# Side-chain substitutions in a minibinder against peptide deformylase

A cysteine in a glycine-cysteine-leucine loop was the most distinctive residue of the site examined here. It belongs to the target, bacterial peptide deformylase, a metalloenzyme that removes the formyl group from newly made proteins.

Target sequence: MAVRPIVLYGDPVLREKAKPVEKIDQAVKNLVADMTATLKNAKGLGLAAPQVGEPVRIFILDLSAVDLTESVRVFINPEIMETSGEVVLEEGCLSFPGIYQKINRPERVKMKATGLDGKSFTVYAGGMLARAMLHEFDHLEGKLFIDYFSPVSRALLKGKLKRLAAAL

Starting binder, 83 residues: MSEEELKKLQEEVFKKAMEMKKDKKKKVKILVTDIDIYEEEELEELIELLLENGFSQVALDLDDNGDVVEITVILYEGDKVII

This is the structural model for those sequences.
């Protein structure tokens, strides 16, 4: 279990459509363990595998971000079944340090996924949980939260986004 | 699920959630048994009820038939919005 570098905006892996996990083998379990350590170290609410350089369809959520003893929830090969409602909430992203924006997204989401145990599950979520699930799912599609920014917001952040993309 | 059964479930969930607030617990899981298939509107109403009563995160875990088998509510809102 090791903390991995978090991939920043500008890396092409963040724009790849993540590939399905075909088998939950030891490599997948090791990746999830590293993602868990990475997320806990960064004190975020969620992390998608592309953000650690692995374009596979896995994300995790740490619903108790202040309780380091709680296990994360793992979503393998997630599918959005339905969304409903709309709410504007502020978001930040570990791949965009220092950038926060109010984003309009569905208020509720019904999502199907596979857990580490290989069992399918479906969850219907609301509130900050639904927000996190939609944000992380977008990473698996190569979609970034800046894609929702208004033209004015994009213009104001253009220089900062260029600096992130140019950083080595 | 009848309207009466939904109301009873909502009351039981709300009662457990209020006990959780009284005990200053941050998370409660409620196992649900003997519940038949829910309509989507009923699930939305349950989520809305819980959100309106101060829970920042609500999860309804469903079985293959679409029936709720577990409800998770979280009171902690955290200052961070980093997803």
């Amino acid at each position: 279990m090791a903390v991995r570098p978090i991939v920043l905006y500008g890396d092409p892996v963040l724009r790849e459509k993540a590939k399905p996990v075909e088998k939950i083998d030891q490599a997948v379990k090791n990746l999830v363990a590293d993602m868990t350590a990475t997320l806990k170290n960064a004190k975020g609410l969620g992390l998608a595998a592309p953000q650690v350089g692995e374009p596979v369809r896995i994300f995790i959520l740490d619903l108790s971000a202040v309780d380091l003893t709680e296990s994360v929830r793992v979503f393998i090969n997630p599918e959005i079944m339905e969304t409903s409602g709309e709410v504007v909430l502020e978001e930040g992203c570990l791949s965009f340090p220092g950038i926060y924006q109010k984003i309009n997204r569905p208020e509720r989401v019904k999502m199907k996924a596979t857990g580490l145990d290989g069992k399918s599950f479906t969850v219907y979520a609301g509130g900050m949980l639904a927000r996190a699930m939609l944000h992380e799912f977008d990473h698996l599609e190569g979609k970034l939260f800046i894609d929702y920014f208004s033209p004015v917001s994009r213009a104001l952040l253009k220089g900062k986004l260029k600096r992130l993309a140019a950083a080595l | 699920m009848s309207e009466e059964e939904l109301k009873k479930l909502q009351e039981e969930v709300f009662k457990k959630a209020m006990e959780m607030k009284k005990d200053k617990k941050k998370k409660v899981k409620i196992l649900v048994t003997d519940i038949d298939i829910y309509e989507e509107e009923e699930l939305e109403e349950l989520i809305e009820l819980l959100l309106e009563n101060g829970f920042s995160q609500v999860a309804l875990d469903l079985d293959d038939n679409g029936d709720v088998v577990e409800i998770t509510v979280i009171l902690y809102e955290g200052d961070k919005v980093i997803i």

All structures and binding effects were computed, so however plausible they seem, they remain unmeasured predictions.

In the starting model, the binder's C-terminal tail lay beside that cysteine, C93, with binder I82 touching it. The binder's second strand paired with the target's backbone from T122 to M128, and its second helix rested against target R108 and Y124. Each candidate carried one binder substitution and was compared with the parent sequence, meaning the best design up to that point.

## 1. A59I

Binder A59, on the second strand, only grazed target V123, Y124, A125 and L129. With isoleucine in its place, the candidate was predicted to bind more tightly and became the parent sequence. I59 nestled against V123, A125 and L129, while binder L51 gained contact with target E107. The larger nonpolar side chain probably filled space that a methyl group had left open.

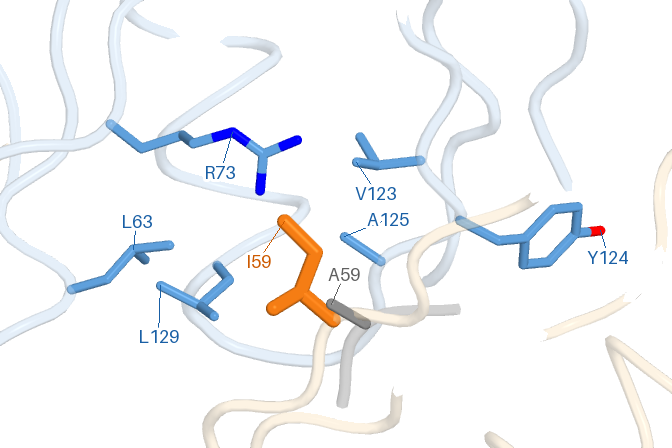
A59I near target V123, A125 and L129, with the old side chain gray, the new one orange and target residues blue. These views use one predicted model apiece and draw its polar contacts as dashes; the text counts only contacts that most of the models share.

## 2. I47Y

In the second helix, binder I47 rested on target R108 and Y124. Replacing it with tyrosine was predicted to diminish binding. Y47 kept those neighbors, reached G126, and hydrogen-bonded to E107 and the G127 backbone. However, binder L51 lost its hold on target E107, G126 and G127, suggesting that the ring gained its contacts at the leucine's expense.

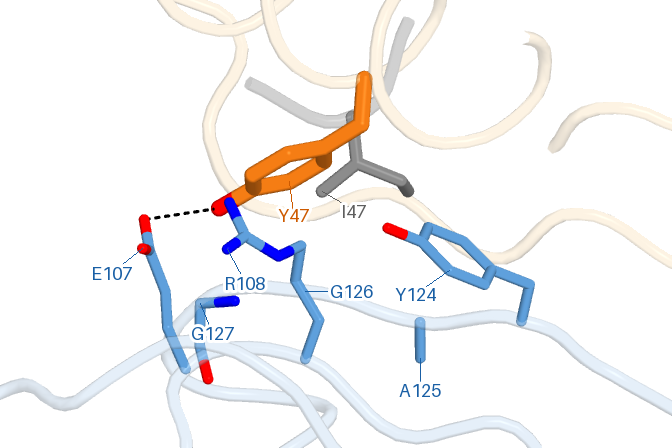
I47Y beside target E107, R108, Y124, G126 and G127.

## 3. E44Y

One helical turn earlier, binder E44 hydrogen-bonded to target S84 and Y124 and lay against R108 and Y124. The modelled interaction got much weaker with tyrosine there. Y44 touched E82, R108 and Y124 but made none of the glutamate's hydrogen bonds, although binder E40 picked up one to Y124. A carboxylate apparently suited this polar, partly basic surface better than a ring.

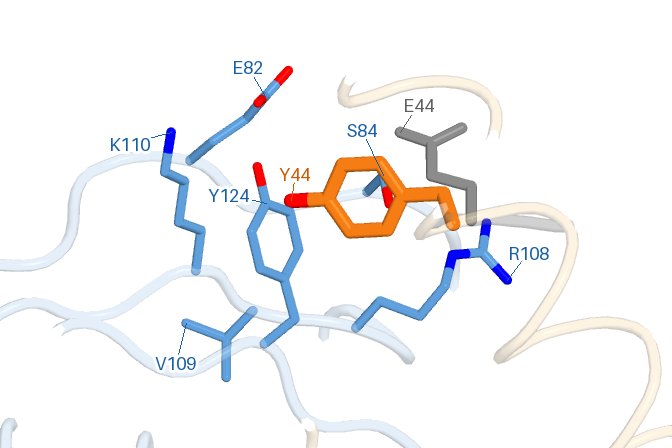
E44Y with target E82, S84, R108 and Y124.

## 4. L60Y

Binder L60, on the second strand, shared backbone hydrogen bonding with target Y124 and leaned against that residue. Tyrosine here was predicted to be strongly deleterious. The candidate could not be placed reliably on the target, so the cause was uncertain. A bulky ring may have crowded the strand pairing or disturbed the binder's own fold.

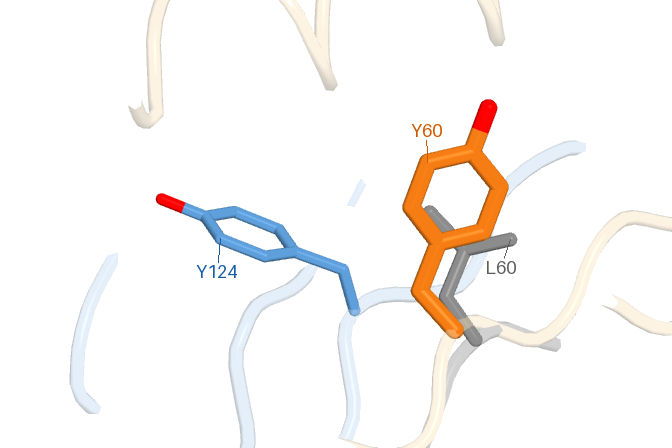
L60Y next to target Y124.

## 5. D79L

D79, in the binder's C-terminal loop, made only glancing contact with target K43. When it became leucine, predicted binding was greatly reduced. No dependable arrangement of the complex emerged, and so faint an original contact did not explain the loss. Aspartate often stabilizes turns, and may have helped to shape the tail.

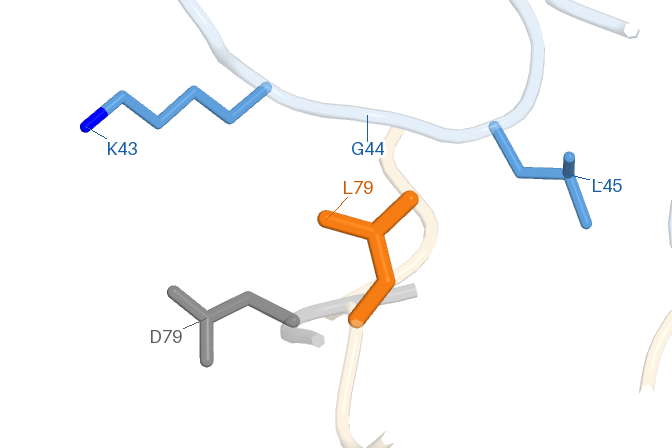
D79L near target K43, G44 and L45, with the variant laid onto the earlier design's pose.

## 6. Y76K

Earlier in the same loop, binder Y76 lay against target A65. The lysine candidate was predicted to bind more weakly. K76 found no lasting partner on the target, probably because a flexible, charged chain was a poor replacement for a ring beside a nonpolar residue.

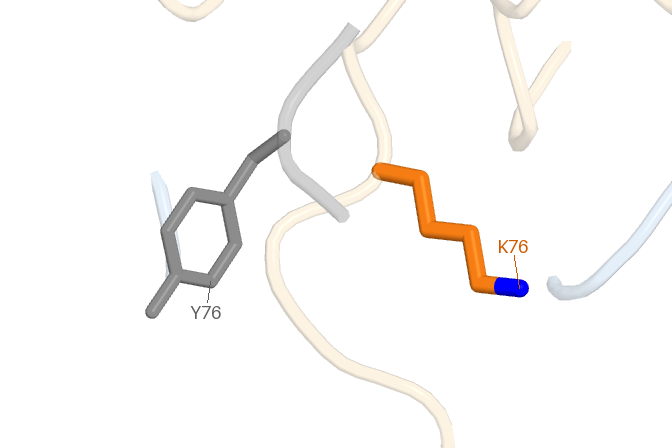
Y76K with the old binder laid onto the new pose and no target residue close enough to be drawn.

## 7. I59V

This substitution removed one carbon from binder I59, which touched target V123, A125 and L129. It was predicted to diminish binding sharply. V59 still met V123 and L129 but no longer A125. As with alanine, the shorter side chain probably underfilled the patch, although the penalty was large for so small a change.

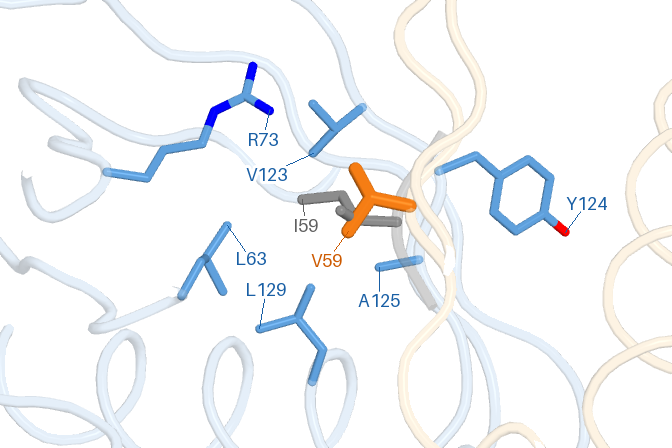
I59V facing target V123, A125 and L129.

## 8. I59Y

Tyrosine was next placed at binder position 59, where isoleucine covered target V123, A125 and L129. The candidate was predicted to bind far more weakly. Y59 contacted L63, R73, F75, V123 and L129 and hydrogen-bonded to R73, while binder I83 gained a backbone hydrogen bond to target L94. Contact with A125 was again missing. Taken together, the variants suggested that a close aliphatic fit mattered more than reach.

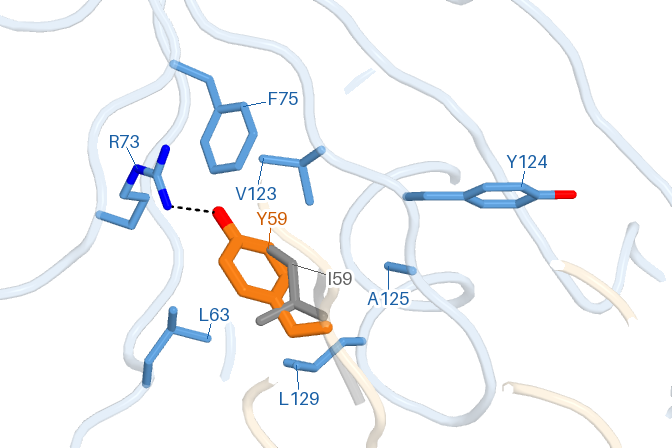
I59Y among target L63, R73, F75, V123, A125 and L129.

## 9. K26M

Binder K26, in a loop preceding the first strand, touched target V66. Predicted binding was reduced when methionine replaced it. M26 met both A65 and V66, and binder K27 settled against target E70, so the contacts did not account for the decline. Removing a positive charge near acidic target D67 and E70 was one possible cause.

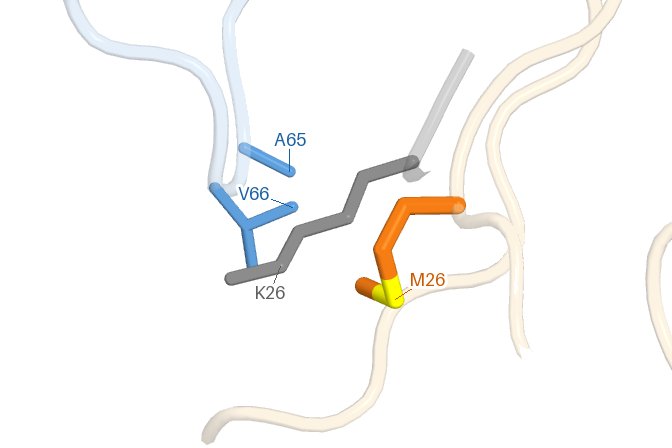
K26M beside target A65 and V66.

## 10. I47E

Glutamate was substituted for binder I47, the helical residue lying on target R108 and Y124. The modelled interaction became much weaker. The complex had no trustworthy geometry, despite the apparent opportunity for a salt bridge to R108. Given the tyrosine result as well, this position seemed to need a compact nonpolar side chain, and partly burying a charge was probably costly.

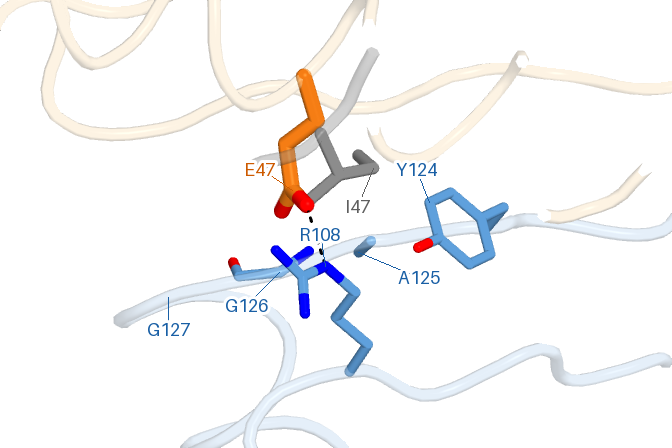
I47E near target R108 and Y124.

## 11. K26E

Here the charge was reversed at binder K26, whose contact was with target V66. The substitution was predicted to be deleterious. Like methionine, E26 touched A65 and V66. The shared outcome was consistent with a benefit from lysine's positive charge, although the contacts offered no direct evidence of one.

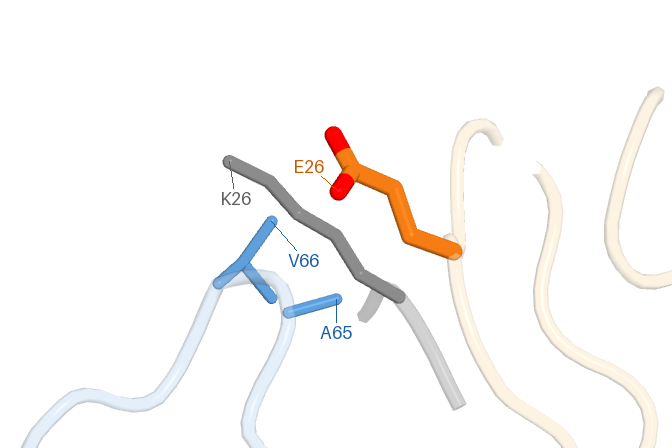
K26E alongside target A65 and V66.

## 12. I74R

On the third strand, binder I74 sat against target L63. Arginine at this position was predicted to diminish binding. R74 retained the L63 contact, hydrogen-bonded to its backbone and formed a salt bridge with E70. These additions probably failed to repay the cost of bringing a charged group against a nonpolar surface and losing a branched residue well suited to strands.

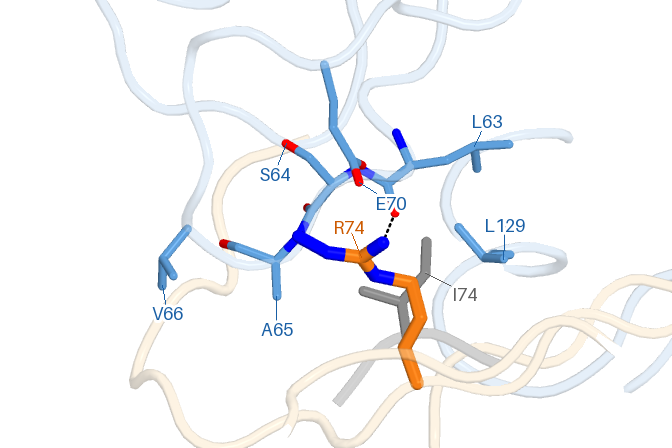
I74R with target L63, V66 and E70.

## 13. L62Y

Binder L62, late in the second strand, paired with the backbone of target T122 and also rested against that residue. Tyrosine was predicted to boost binding, and this candidate became the parent sequence. Y62 lay against F121 and T122 and hydrogen-bonded to T122, though the former backbone pairing was gone.

The binder also shifted on the target. Its K27 gained a salt bridge to target D67 and its L51 reached R108, whereas its L43 left Y124 and its E44 lost the hydrogen bond to S84. Binder E40 no longer lay close to the similarly charged target E82. The gain may therefore have come from the new seating as much as from the ring itself.

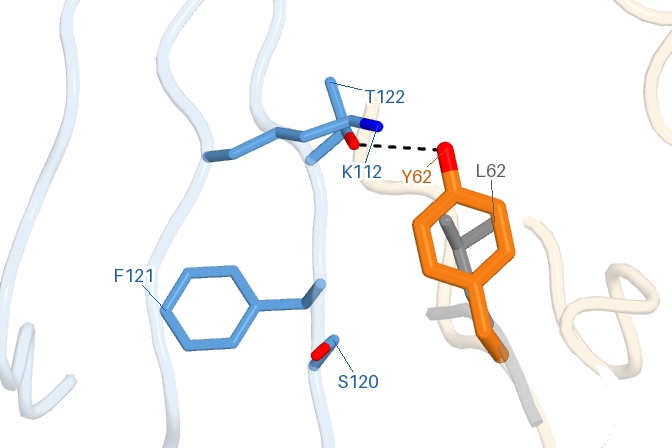
L62Y near target S120, F121 and T122, with the old binder laid onto the new pose.

## 14. Q57M

In the shifted pose, binder Q57 on the second strand occupied the patch formed by target V123, A125 and L129. With methionine there, the candidate was predicted to bind much more tightly, and it was carried forward as the parent sequence. M57 touched the same residues, while binder L51 lost contact with target A125 and binder Y76 with target L45. The likely advantage was chemical: a nonpolar thioether of similar length replaced an amide that would be costly to strip of water on such a hydrophobic surface.

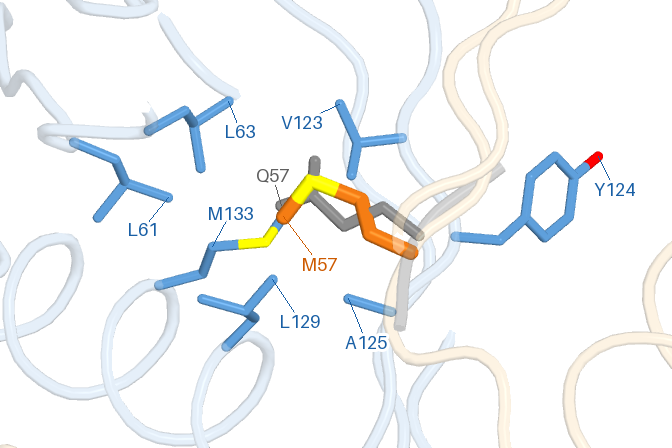
Q57M against target V123, A125 and L129, with L61, L63 and M133 nearby.

## 15. D64E

Binder D64, in the loop after the second strand, just brushed target K119. Lengthening it to glutamate left predicted binding essentially unchanged, and the parent sequence was retained. E64 was equally marginal to the interface, which probably explained the tolerance. Elsewhere, binder K80 gained contact with target G44, and binder K27 lost its salt bridge to target D67.

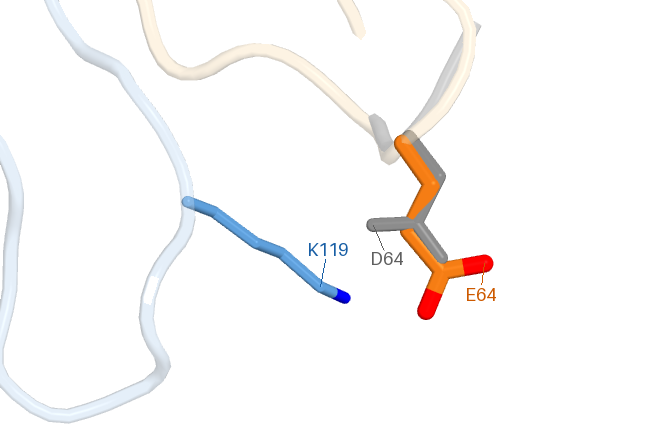
D64E near target K119.

## 16. E52D

In the second helix, binder E52 scarcely reached target R108. Shortening it to aspartate was predicted to be about neutral, so the substitution was not kept. D52 formed a salt bridge with R108 and binder L51 regained target A125, but binder E48 lost its own bridge to R108. The arginine had apparently just exchanged acidic partners.

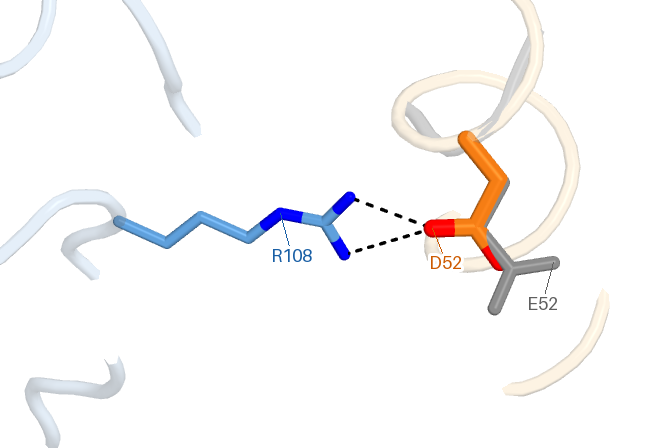
E52D beside target R108.

## 17. K80D

Binder K80, in the tail, hydrogen-bonded to the backbone of target G44 and lay along L45. With aspartate there, the modelled interaction was about as strong as before, and the parent sequence stood. D80 gave up those contacts and only skimmed M128, suggesting that the lysine's interactions had contributed little.

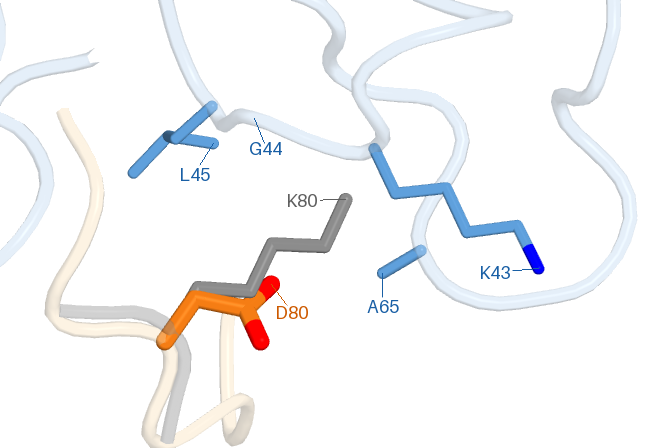
K80D near target K43, G44 and L45.

## The resulting design

The best design was candidate 14, which combined A59I, L62Y and Q57M. It was predicted to bind far more tightly than the starting binder, and its interface was modelled with confidence.

Final sequence: MSEEELKKLQEEVFKKAMEMKKDKKKKVKILVTDIDIYEEEELEELIELLLENGFSMVILDYDDNGDVVEITVILYEGDKVII

Its strand pairing had moved by two residues relative to the start. Binder S56, V58, L60 and Y62 now paired with target G126, Y124, T122 and S120, respectively. M57 covered the patch previously held by I59, which now lay against target R73 and V123.

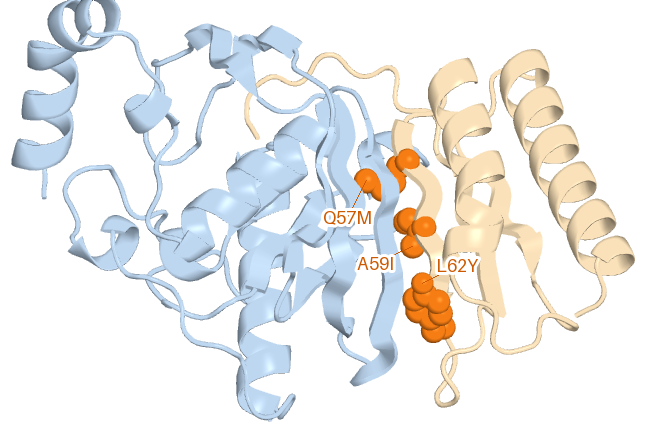
The whole final complex, with the target pale blue, the binder pale orange and side chains that differ from the start shown as orange spheres.

## What the target wanted from a binder

The predictions favored a binder strand paired along target S120 to G126, with a well-fitting nonpolar side chain over V123, A125 and L129. Isoleucine at binder position 59 served in the original pose, and methionine at 57 after the shift. Tyrosine was preferred to leucine at 62, beside target F121 and T122, whereas leucine was preferred to tyrosine at 60.

Around that strand, the models favored isoleucine at binder 47 and glutamate at 44 against target Y124, isoleucine at 74 and tyrosine at 76 near target L63 to V66, lysine at 26 and aspartate at 79. The final model also placed binder acids against target R73, R108 and K110, binder lysines against D67 and E70, and the nonpolar tail V81 to I83 around the C93 loop, although that tail segment was never varied. Positions 52, 64 and 80 tolerated the substitutions tried.

The predictions argued against underfilling the hydrophobic patch, placing tyrosine at 44, 47, 59 or 60, and introducing charges at nonpolar positions 47, 74 and 76. Extra hydrogen bonds or salt bridges were no guarantee of tighter predicted binding, which seemed to depend more on matching each side chain's size and polarity to the surface beneath it.